# Binder variants against a DUF1330 domain-containing protein

The target is a bacterial DUF1330 domain-containing protein.

Target sequence: MYLIQILLPLYDNEGVPFTQDEFLKVRDQLSERFGGITTYMRSPARGLWKETRETTVHDDIVIYEVMAAELDRAWWKRYRQQLAADFRQDILIVRSSEIELL

Starting minibinder sequence: GKKFSEEVSASKEDVDKLKVTLGDASAKVENGILILSFKDKKEEIKYEDFFIYSAELGDYRLVALKQNDNLQVRISPKQ

Co-folded model of the target and the binder:
């Protein structure tokens, strides 16, 4: 089973917040496909002395998490590309981890 | 000198106790309303009306995220 995390920006490249509708669209798409979604804001990293100049990036994201029995890599590649376009990002992070439900 | 954000989270049972403050900016929940304050100005949004809400409060930004009746609110300095 896989945990997939999607890191979405709260603000565009000019500092303007994305609308609620943009976040709802993603939530609805993922909830329909995966049966549920968890969302949260992550706190900035602490003790990142080797990269202190980049810590502000993490203040401006929301994380969407889904779980899936299988990892459809072709679908995720296309979906990540769609998200990058919708949120006007050159690179949008989607990452997966293999997990066990206990 | 470092700039920090202030963040609080509350479950459904505790959402009406939520308060967060950074400088002259604050947020609280009363009777199903998220009340944002900056100095003597206020902005209100019904808790039921949002999934994610963003506001600028003077030199601060506020983001509120609601997930399954849990509320997370962060106030941070503007860049």
């Amino acid at each position: 089973m896989y945990l997939i995390q999607i890191l979405l920006p709260l603000y565009d490249n000019e500092g303007v917040p994305f609308t609620q509708d943009e976040f709802l669209k993603v939530r609805d798409q993922l909830s329909e496909r995966f049966g549920g979604i968890t969302t949260y804001m992550r706190s900035p990293a602490r003790g990142l002395w080797k990269e202190t100049r980049e810590t502000t990036v993490h203040d401006d994201i929301v994380i969407y998490e889904v779980m899936a029995a299988e990892l459809d890599r072709a679908w995720w590649k296309r979906y990540r590309q769609q998200l990058a376009a919708d949120f006007r990002q050159d690179i949008l992070i989607v990452r997966s981890s293999e997990i066990e439900l206990l | 000198g470092k700039k920090f954000s202030e963040e609080v989270s509350a479950s459904k049972e505790d959402v009406d106790k939520l308060k967060v403050t950074l400088g002259d900016a604050s947020a609280k929940v009363e009777n199903g309303i998220l009340i944002l304050s900056f100095k003597d100005k206020k902005e209100e949004i019904k808790y039921e009306d949002f999934f994610i809400y963003s506001a600028e409060l003077g030199d601060y930004r506020l983001v509120a995220l609601k997930q399954n009746d849990n509320l997370q609110v962060r106030i941070s300095p503007k860049q």

All structures and outcomes described here are computed predictions, not experimental measurements.

## The arginines of strands 7 and 8

The variant that changes binder Arg61 to Pro and Arg74 to Gln is predicted to lose affinity. In the starting design, Arg61 lies against target Tyr11 and forms a salt bridge with target Asp60, while Arg74 rests on target Met41 and hydrogen-bonds to the backbone of target Arg42. The variant cannot be placed reliably on the target. Loss of these contacts or distortion of strand 7 by proline could be responsible, but the two mutations cannot be judged separately. The starting sequence remains the working design.

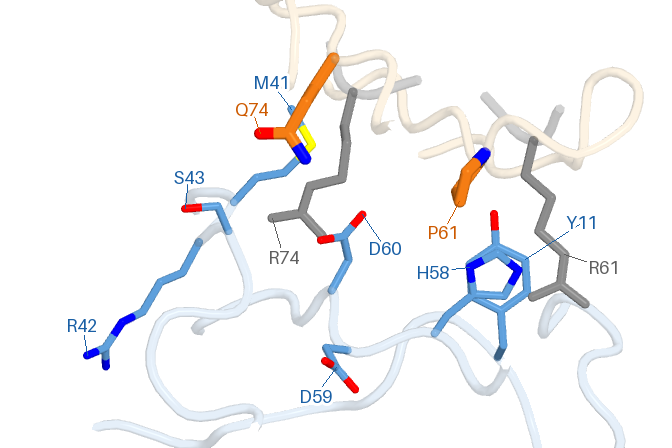
Binder Arg61 to Pro and Arg74 to Gln, with old side chains in gray, new ones in orange, and target residues including Tyr11, Met41, Arg42 and Asp60 in blue. Here and below, any dashes link polar atoms that lie close in one sampled model; some don't hold up in repeat predictions, and the text doesn't count them.

## The margins of the interface

The sequence containing binder Phe50 to Ile is predicted to bind much more tightly. This loop position only grazes target Gln20 with either side chain, so its own contacts do not explain the gain. Nearby, however, binder Ile52 now meets target Tyr64, and binder Tyr53 meets target Gln20. The smaller, branched residue may help the adjoining strand settle against the target. Ile50 enters the working design.

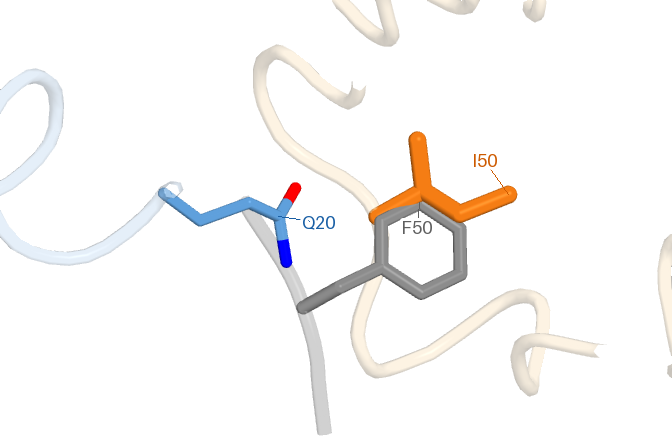
Binder Phe50 to Ile, beside target Gln20.

The computed verdict on binder Glu7 to Ile is essentially unchanged binding. Glu7, in strand 1, only brushes target Arg46, whereas isoleucine lies against target Trp49 and Arg53 and makes a backbone-to-backbone hydrogen bond with target Glu51. Binder Lys3 and Phe4 also pick up contacts. A more extensive interface is thus not necessarily a better one, and the working design keeps Glu7.

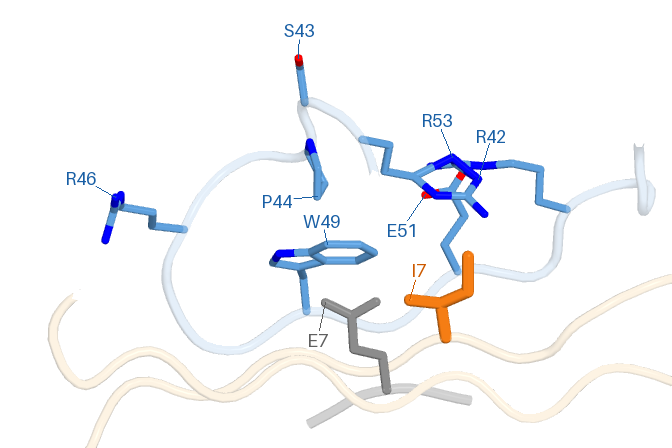
Binder Glu7 to Ile, with target Arg46, Trp49, Glu51 and Arg53.

## Strand 6 and its neighbors

The variant that changes binder Ser54 to Arg and Ala55 to Glu is expected to lose a great deal of affinity. In the working design, Ser54 rests on target Tyr11 and Ala55 scarcely reaches it. No dependable binding arrangement emerges for the variant. Long, charged side chains on strand 6 may suit this largely nonpolar patch poorly, although neither mutation can be blamed alone. Both are set aside.

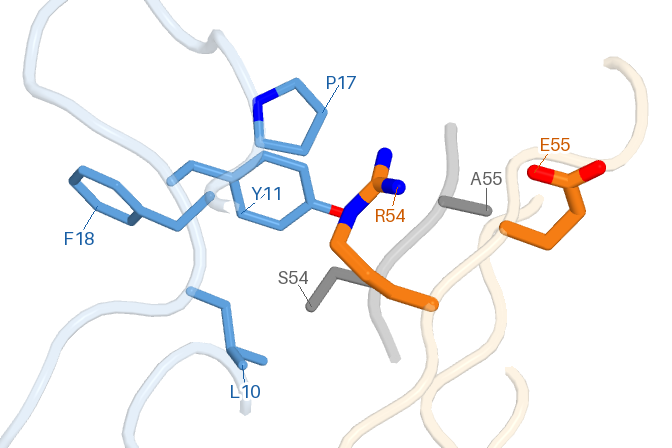
Binder Ser54 to Arg and Ala55 to Glu, with target Leu10, Tyr11, Pro17 and Phe18.

The sequence containing binder Phe51 to Met is modelled as binding more loosely. From the loop before strand 6, Phe51 contacts target Phe23, Leu24 and Arg27 on a helix and target Thr39 and Tyr64 on strands. Methionine keeps the helix contacts and the backbone hydrogen bond to target Gln20, but loses both strand residues. A flexible chain apparently fills this site less well than a broad ring, and Phe51 stays.

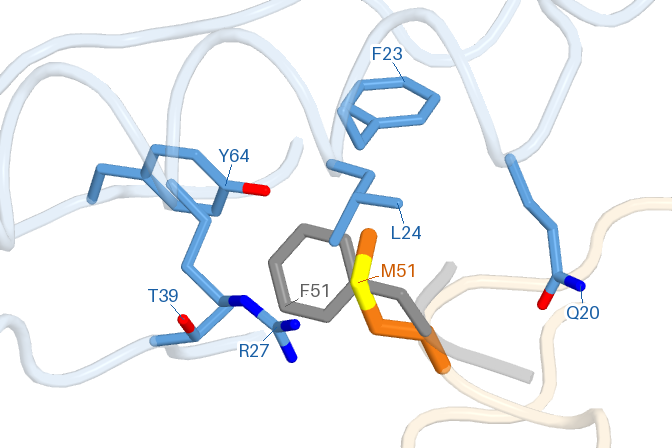
Binder Phe51 to Met, among target Gln20, Phe23, Leu24, Arg27, Thr39 and Tyr64.

For binder Phe51 to Val together with Ser54 to Val, the predicted verdict is greatly reduced binding. The short Val51 reaches only target Gln20 and Leu24. Val54 adds target Leu10 and Pro17 to the existing Tyr11 contact, while binder Arg61 loses its salt bridge with target Asp60. Removal of the aromatic ring is a plausible cause, given the methionine result, but Val54 may contribute too. Neither mutation is kept.

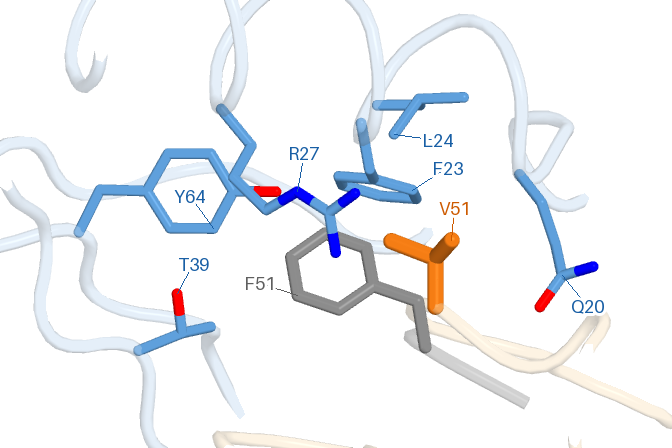
Binder Phe51 to Val, with target Gln20, Phe23, Leu24, Arg27, Thr39 and Tyr64.

The Arg61 to Lys variant of the binder is predicted to keep about the same affinity. Like arginine, lysine extends from strand 7 to lie against target Tyr11 and pair with target Asp60. A positive charge on a long aliphatic stem therefore seems sufficient here. With no clear advantage to the change, the working design retains Arg61.

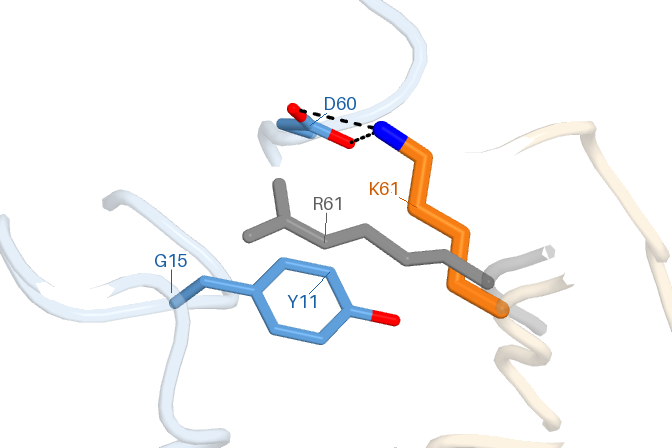
Binder Arg61 to Lys, with target Tyr11, Gly15 and Asp60.

The sequence containing binder Ile52 to Lys is expected to bind far more loosely. Ile52, in strand 6, nestles against target Phe23, Val62 and Tyr64, and its backbone hydrogen-bonds to target Gln20. The variant yields no trustworthy complex, so its contacts are unknown. The likely difficulty is the cost of burying a charge among hydrophobic side chains. Ile52 is retained.

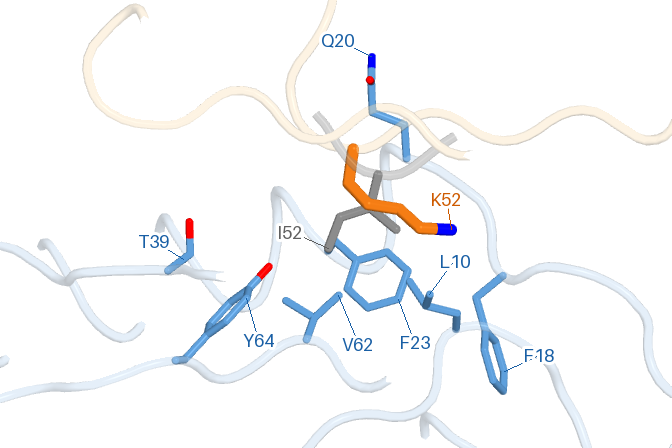
Binder Ile52 to Lys, with target Gln20, Phe23, Val62 and Tyr64.

The modelled verdict on binder Ser54 to Lys is sharply reduced binding. Where serine rests only on target Tyr11, lysine also reaches target Leu10 and Pro17 and hydrogen-bonds to the backbone of target Phe18. Elsewhere, binder Tyr53 loses its contact with target Gln20, and binder Gln67 loses its hydrogen bonds to target Thr39. Accommodating a long, charged residue here may disturb the fit across the interface. The mutation is not adopted.

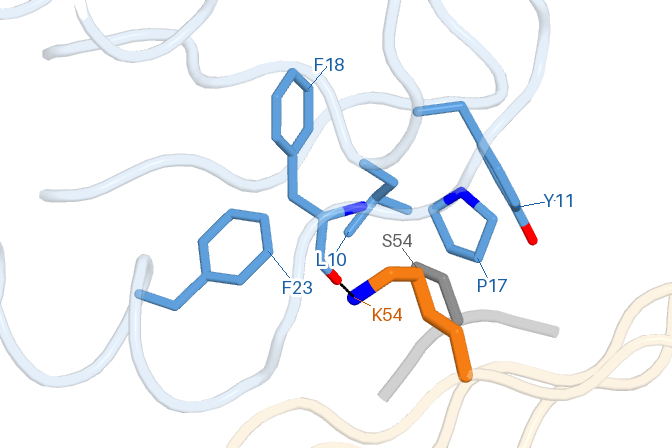
Binder Ser54 to Lys, with target Leu10, Tyr11, Pro17 and Phe18.

The Tyr53 to Asn variant of the binder loses predicted affinity. The tyrosine, in strand 6, lies against target Gln20, and asparagine replaces that packing with a hydrogen bond. Binder Arg74 also gains a hydrogen bond to the backbone of target Asp59. Because polar groups must give up water to pair, these bonds may not repay the loss of the ring. Tyr53 stays.

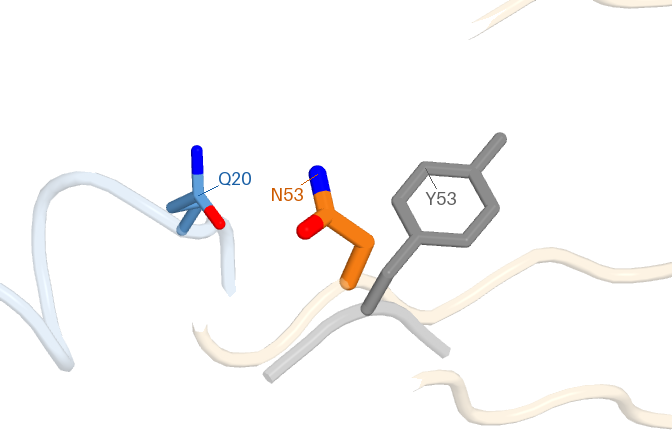
Binder Tyr53 to Asn, beside target Gln20.

The sequence containing binder Phe51 to Asp is computed to bind much more loosely. Aspartate preserves the backbone hydrogen bond to target Gln20 and forms a salt bridge with target Arg27, but gives up all the ring's packing. Binder Gln67 also trades a hydrogen bond to target Thr39 for simple contact. Charge pairing appears to be a poor substitute for filling this site, and the working design keeps Phe51.

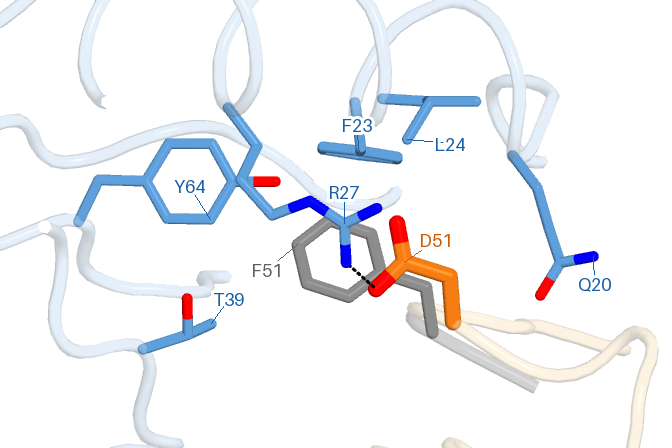
Binder Phe51 to Asp, with target Arg27 and the surrounding Gln20, Phe23, Leu24, Thr39 and Tyr64.

## The amino terminus and the rim

The predicted verdict on binder Lys2 to Tyr is little or no change in binding. Lys2, in the amino-terminal loop, forms a salt bridge with target Glu54, whereas tyrosine makes no persistent contact. The bridge probably contributes little, as is common for charge pairs near a flexible chain end. The working design is unchanged.

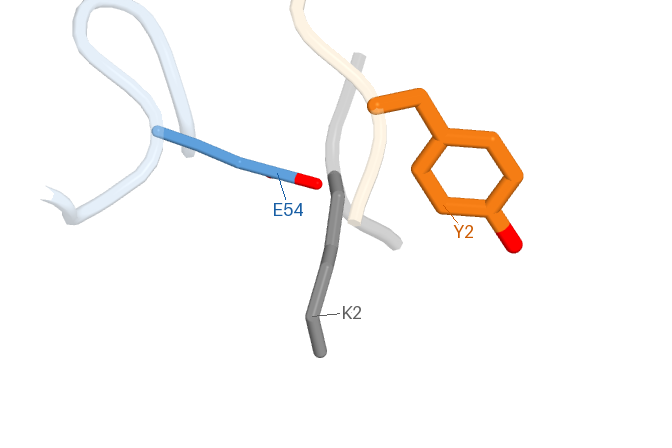
Binder Lys2 to Tyr, with target Glu54.

The variant that changes binder Glu56 to Ser and Leu62 to Phe is predicted to gain affinity. Before and after, position 56 in strand 6 only skims target Tyr11, Gly15 and Pro17, and position 62 in strand 7 only skims target Tyr11. The contacts do not explain the improvement, and neither mutation can be credited alone. Both join Ile50 in the working design.

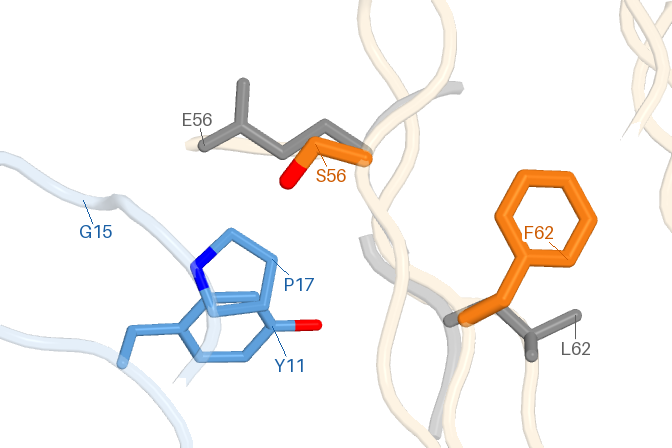
Binder Glu56 to Ser and Leu62 to Phe, with target Tyr11, Gly15 and Pro17.

The sequence containing binder Glu7 to Val is expected to bind more loosely. In the current working design, Glu7 touches and hydrogen-bonds to target Ser43, whereas valine makes only glancing contacts. The binder shifts, and its Arg74 loses both the hydrogen bond to target Arg42 and the salt bridge with target Asp59, bonding to that aspartate's backbone instead. Since isoleucine is tolerated at position 7 in an earlier background, the loss may reflect this rearrangement more than a strict need for glutamate. Glu7 stays.

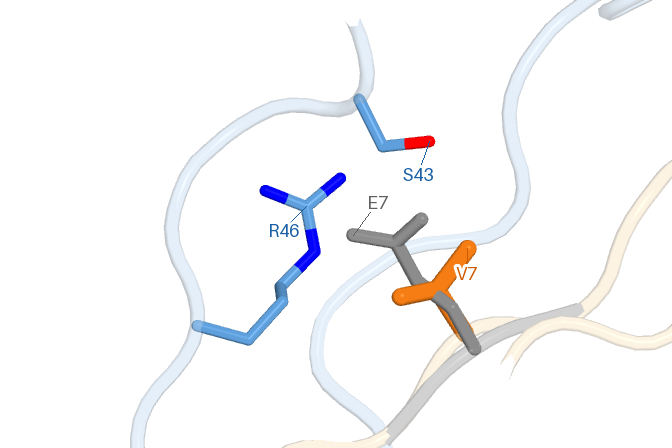
Binder Glu7 to Val near target Ser43 and Arg46, with the old binder superimposed on the new pose.

## Across the central binding face

The computed verdict on binder Phe51 to Ser combined with Arg74 to Glu is greatly reduced binding. Ser51 keeps the backbone bond to target Gln20 but packs only against target Leu24. Glu74 forms a salt bridge with target Arg42 in place of the arginine's contacts with target Met41, Asp59 and the Arg42 backbone. The binder moves, and its Glu7 and Gln67 lose hydrogen bonds to target Ser43 and Thr39, respectively. Either mutation could account for much of the damage, and neither is carried forward.

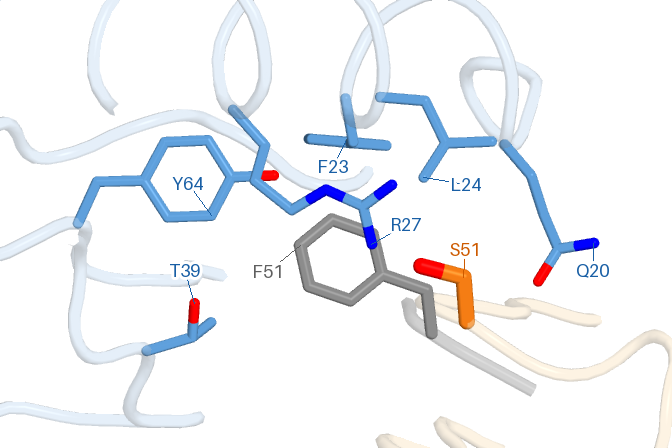
Binder Phe51 to Ser, with target Gln20, Phe23, Leu24, Arg27, Thr39 and Tyr64.

The Ser54 to Pro variant of the binder gains predicted affinity. Serine contacts only target Tyr11, whereas proline fits against target Leu10, Tyr11, Pro17 and Phe23. Binder Ser56 also comes to rest on target Pro17, and binder Phe4 on target Glu54. Proline often disrupts strands, but here its compact, rigid ring seems to fill a nonpolar hollow without the length or charge of lysine. Pro54 enters the working design.

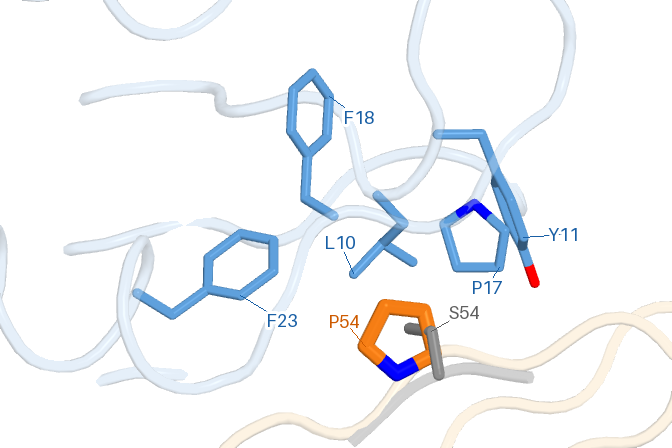
Binder Ser54 to Pro, with target Leu10, Tyr11, Pro17 and Phe23.

The sequence containing binder Pro54 to Met is predicted to bind more loosely. Methionine touches the same target residues as proline, but the binder's Phe4 and Ser56 contacts disappear, as does a backbone hydrogen bond from binder Phe62 to target Tyr11. New contacts from binder Arg61, Gln67 and Arg74 apparently do not compensate. This suggests that shape and rigidity matter at position 54 beyond nonpolar character alone. Pro54 is retained.

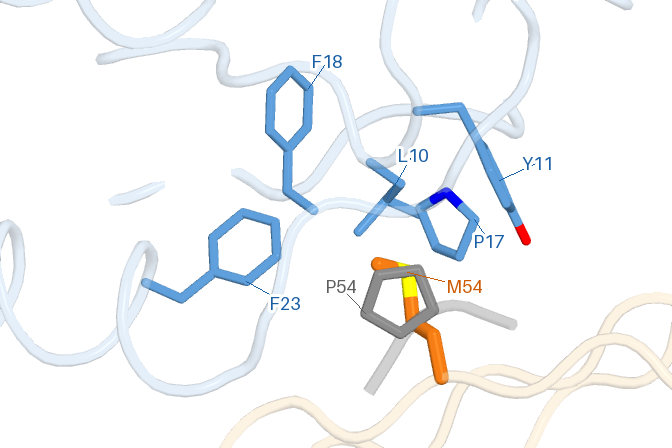
Binder Pro54 to Met, with target Leu10, Tyr11, Pro17 and Phe23.

## The whole interface

The best design of the series carries Phe50 to Ile, Ser54 to Pro, Glu56 to Ser and Leu62 to Phe. It is predicted to bind far better than the starting design, and its interface is modelled with confidence.

Final sequence: GKKFSEEVSASKEDVDKLKVTLGDASAKVENGILILSFKDKKEEIKYEDIFIYPASLGDYRFVALKQNDNLQVRISPKQ

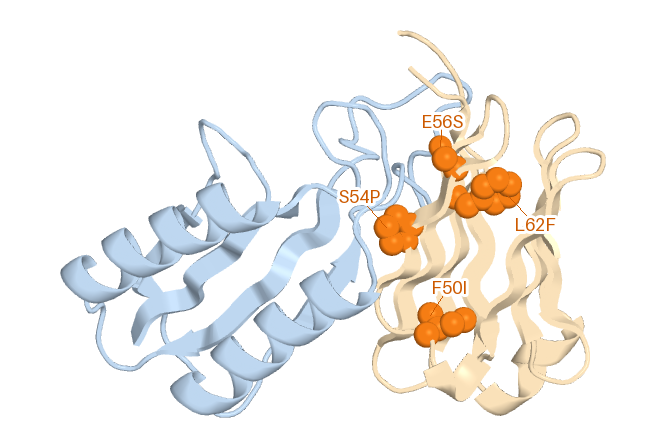
The final complex, with the target in pale blue, the binder in pale orange and side chains that differ from the start as orange spheres.

The predictions favor a binder with a closely fitted hydrophobic center. An aromatic ring at binder position 51 spans the target's helix and strands, a branched nonpolar residue at 52 meets target Phe23, Val62 and Tyr64, and proline at 54 sits among target Leu10, Tyr11, Pro17 and Phe23. Target Gln20 is held by the backbone of binder residues 49, 51 and 52 and by packing from binder Tyr53.

Around this center, the favored designs keep arginine or lysine at binder position 61 opposite target Asp60, and arginine at 74 beside target Met41, Arg42 and Asp59, although position 74 is never varied alone. Binder Val63, Leu65 and Gln72 cover target Met41, and binder Gln67 hydrogen-bonds to target Thr39, but alternatives there are untested. At the binder's margins, the predictions favor Ile50 and the pairing of Ser56 with Phe62, despite little direct side-chain contact.

The predictions disfavor replacing the ring at binder position 51, exchanging Tyr53 for a small polar residue, placing a charge at 52, and putting a long side chain at 54. An added hydrogen bond or salt bridge is not expected to help when it comes at the expense of this central packing.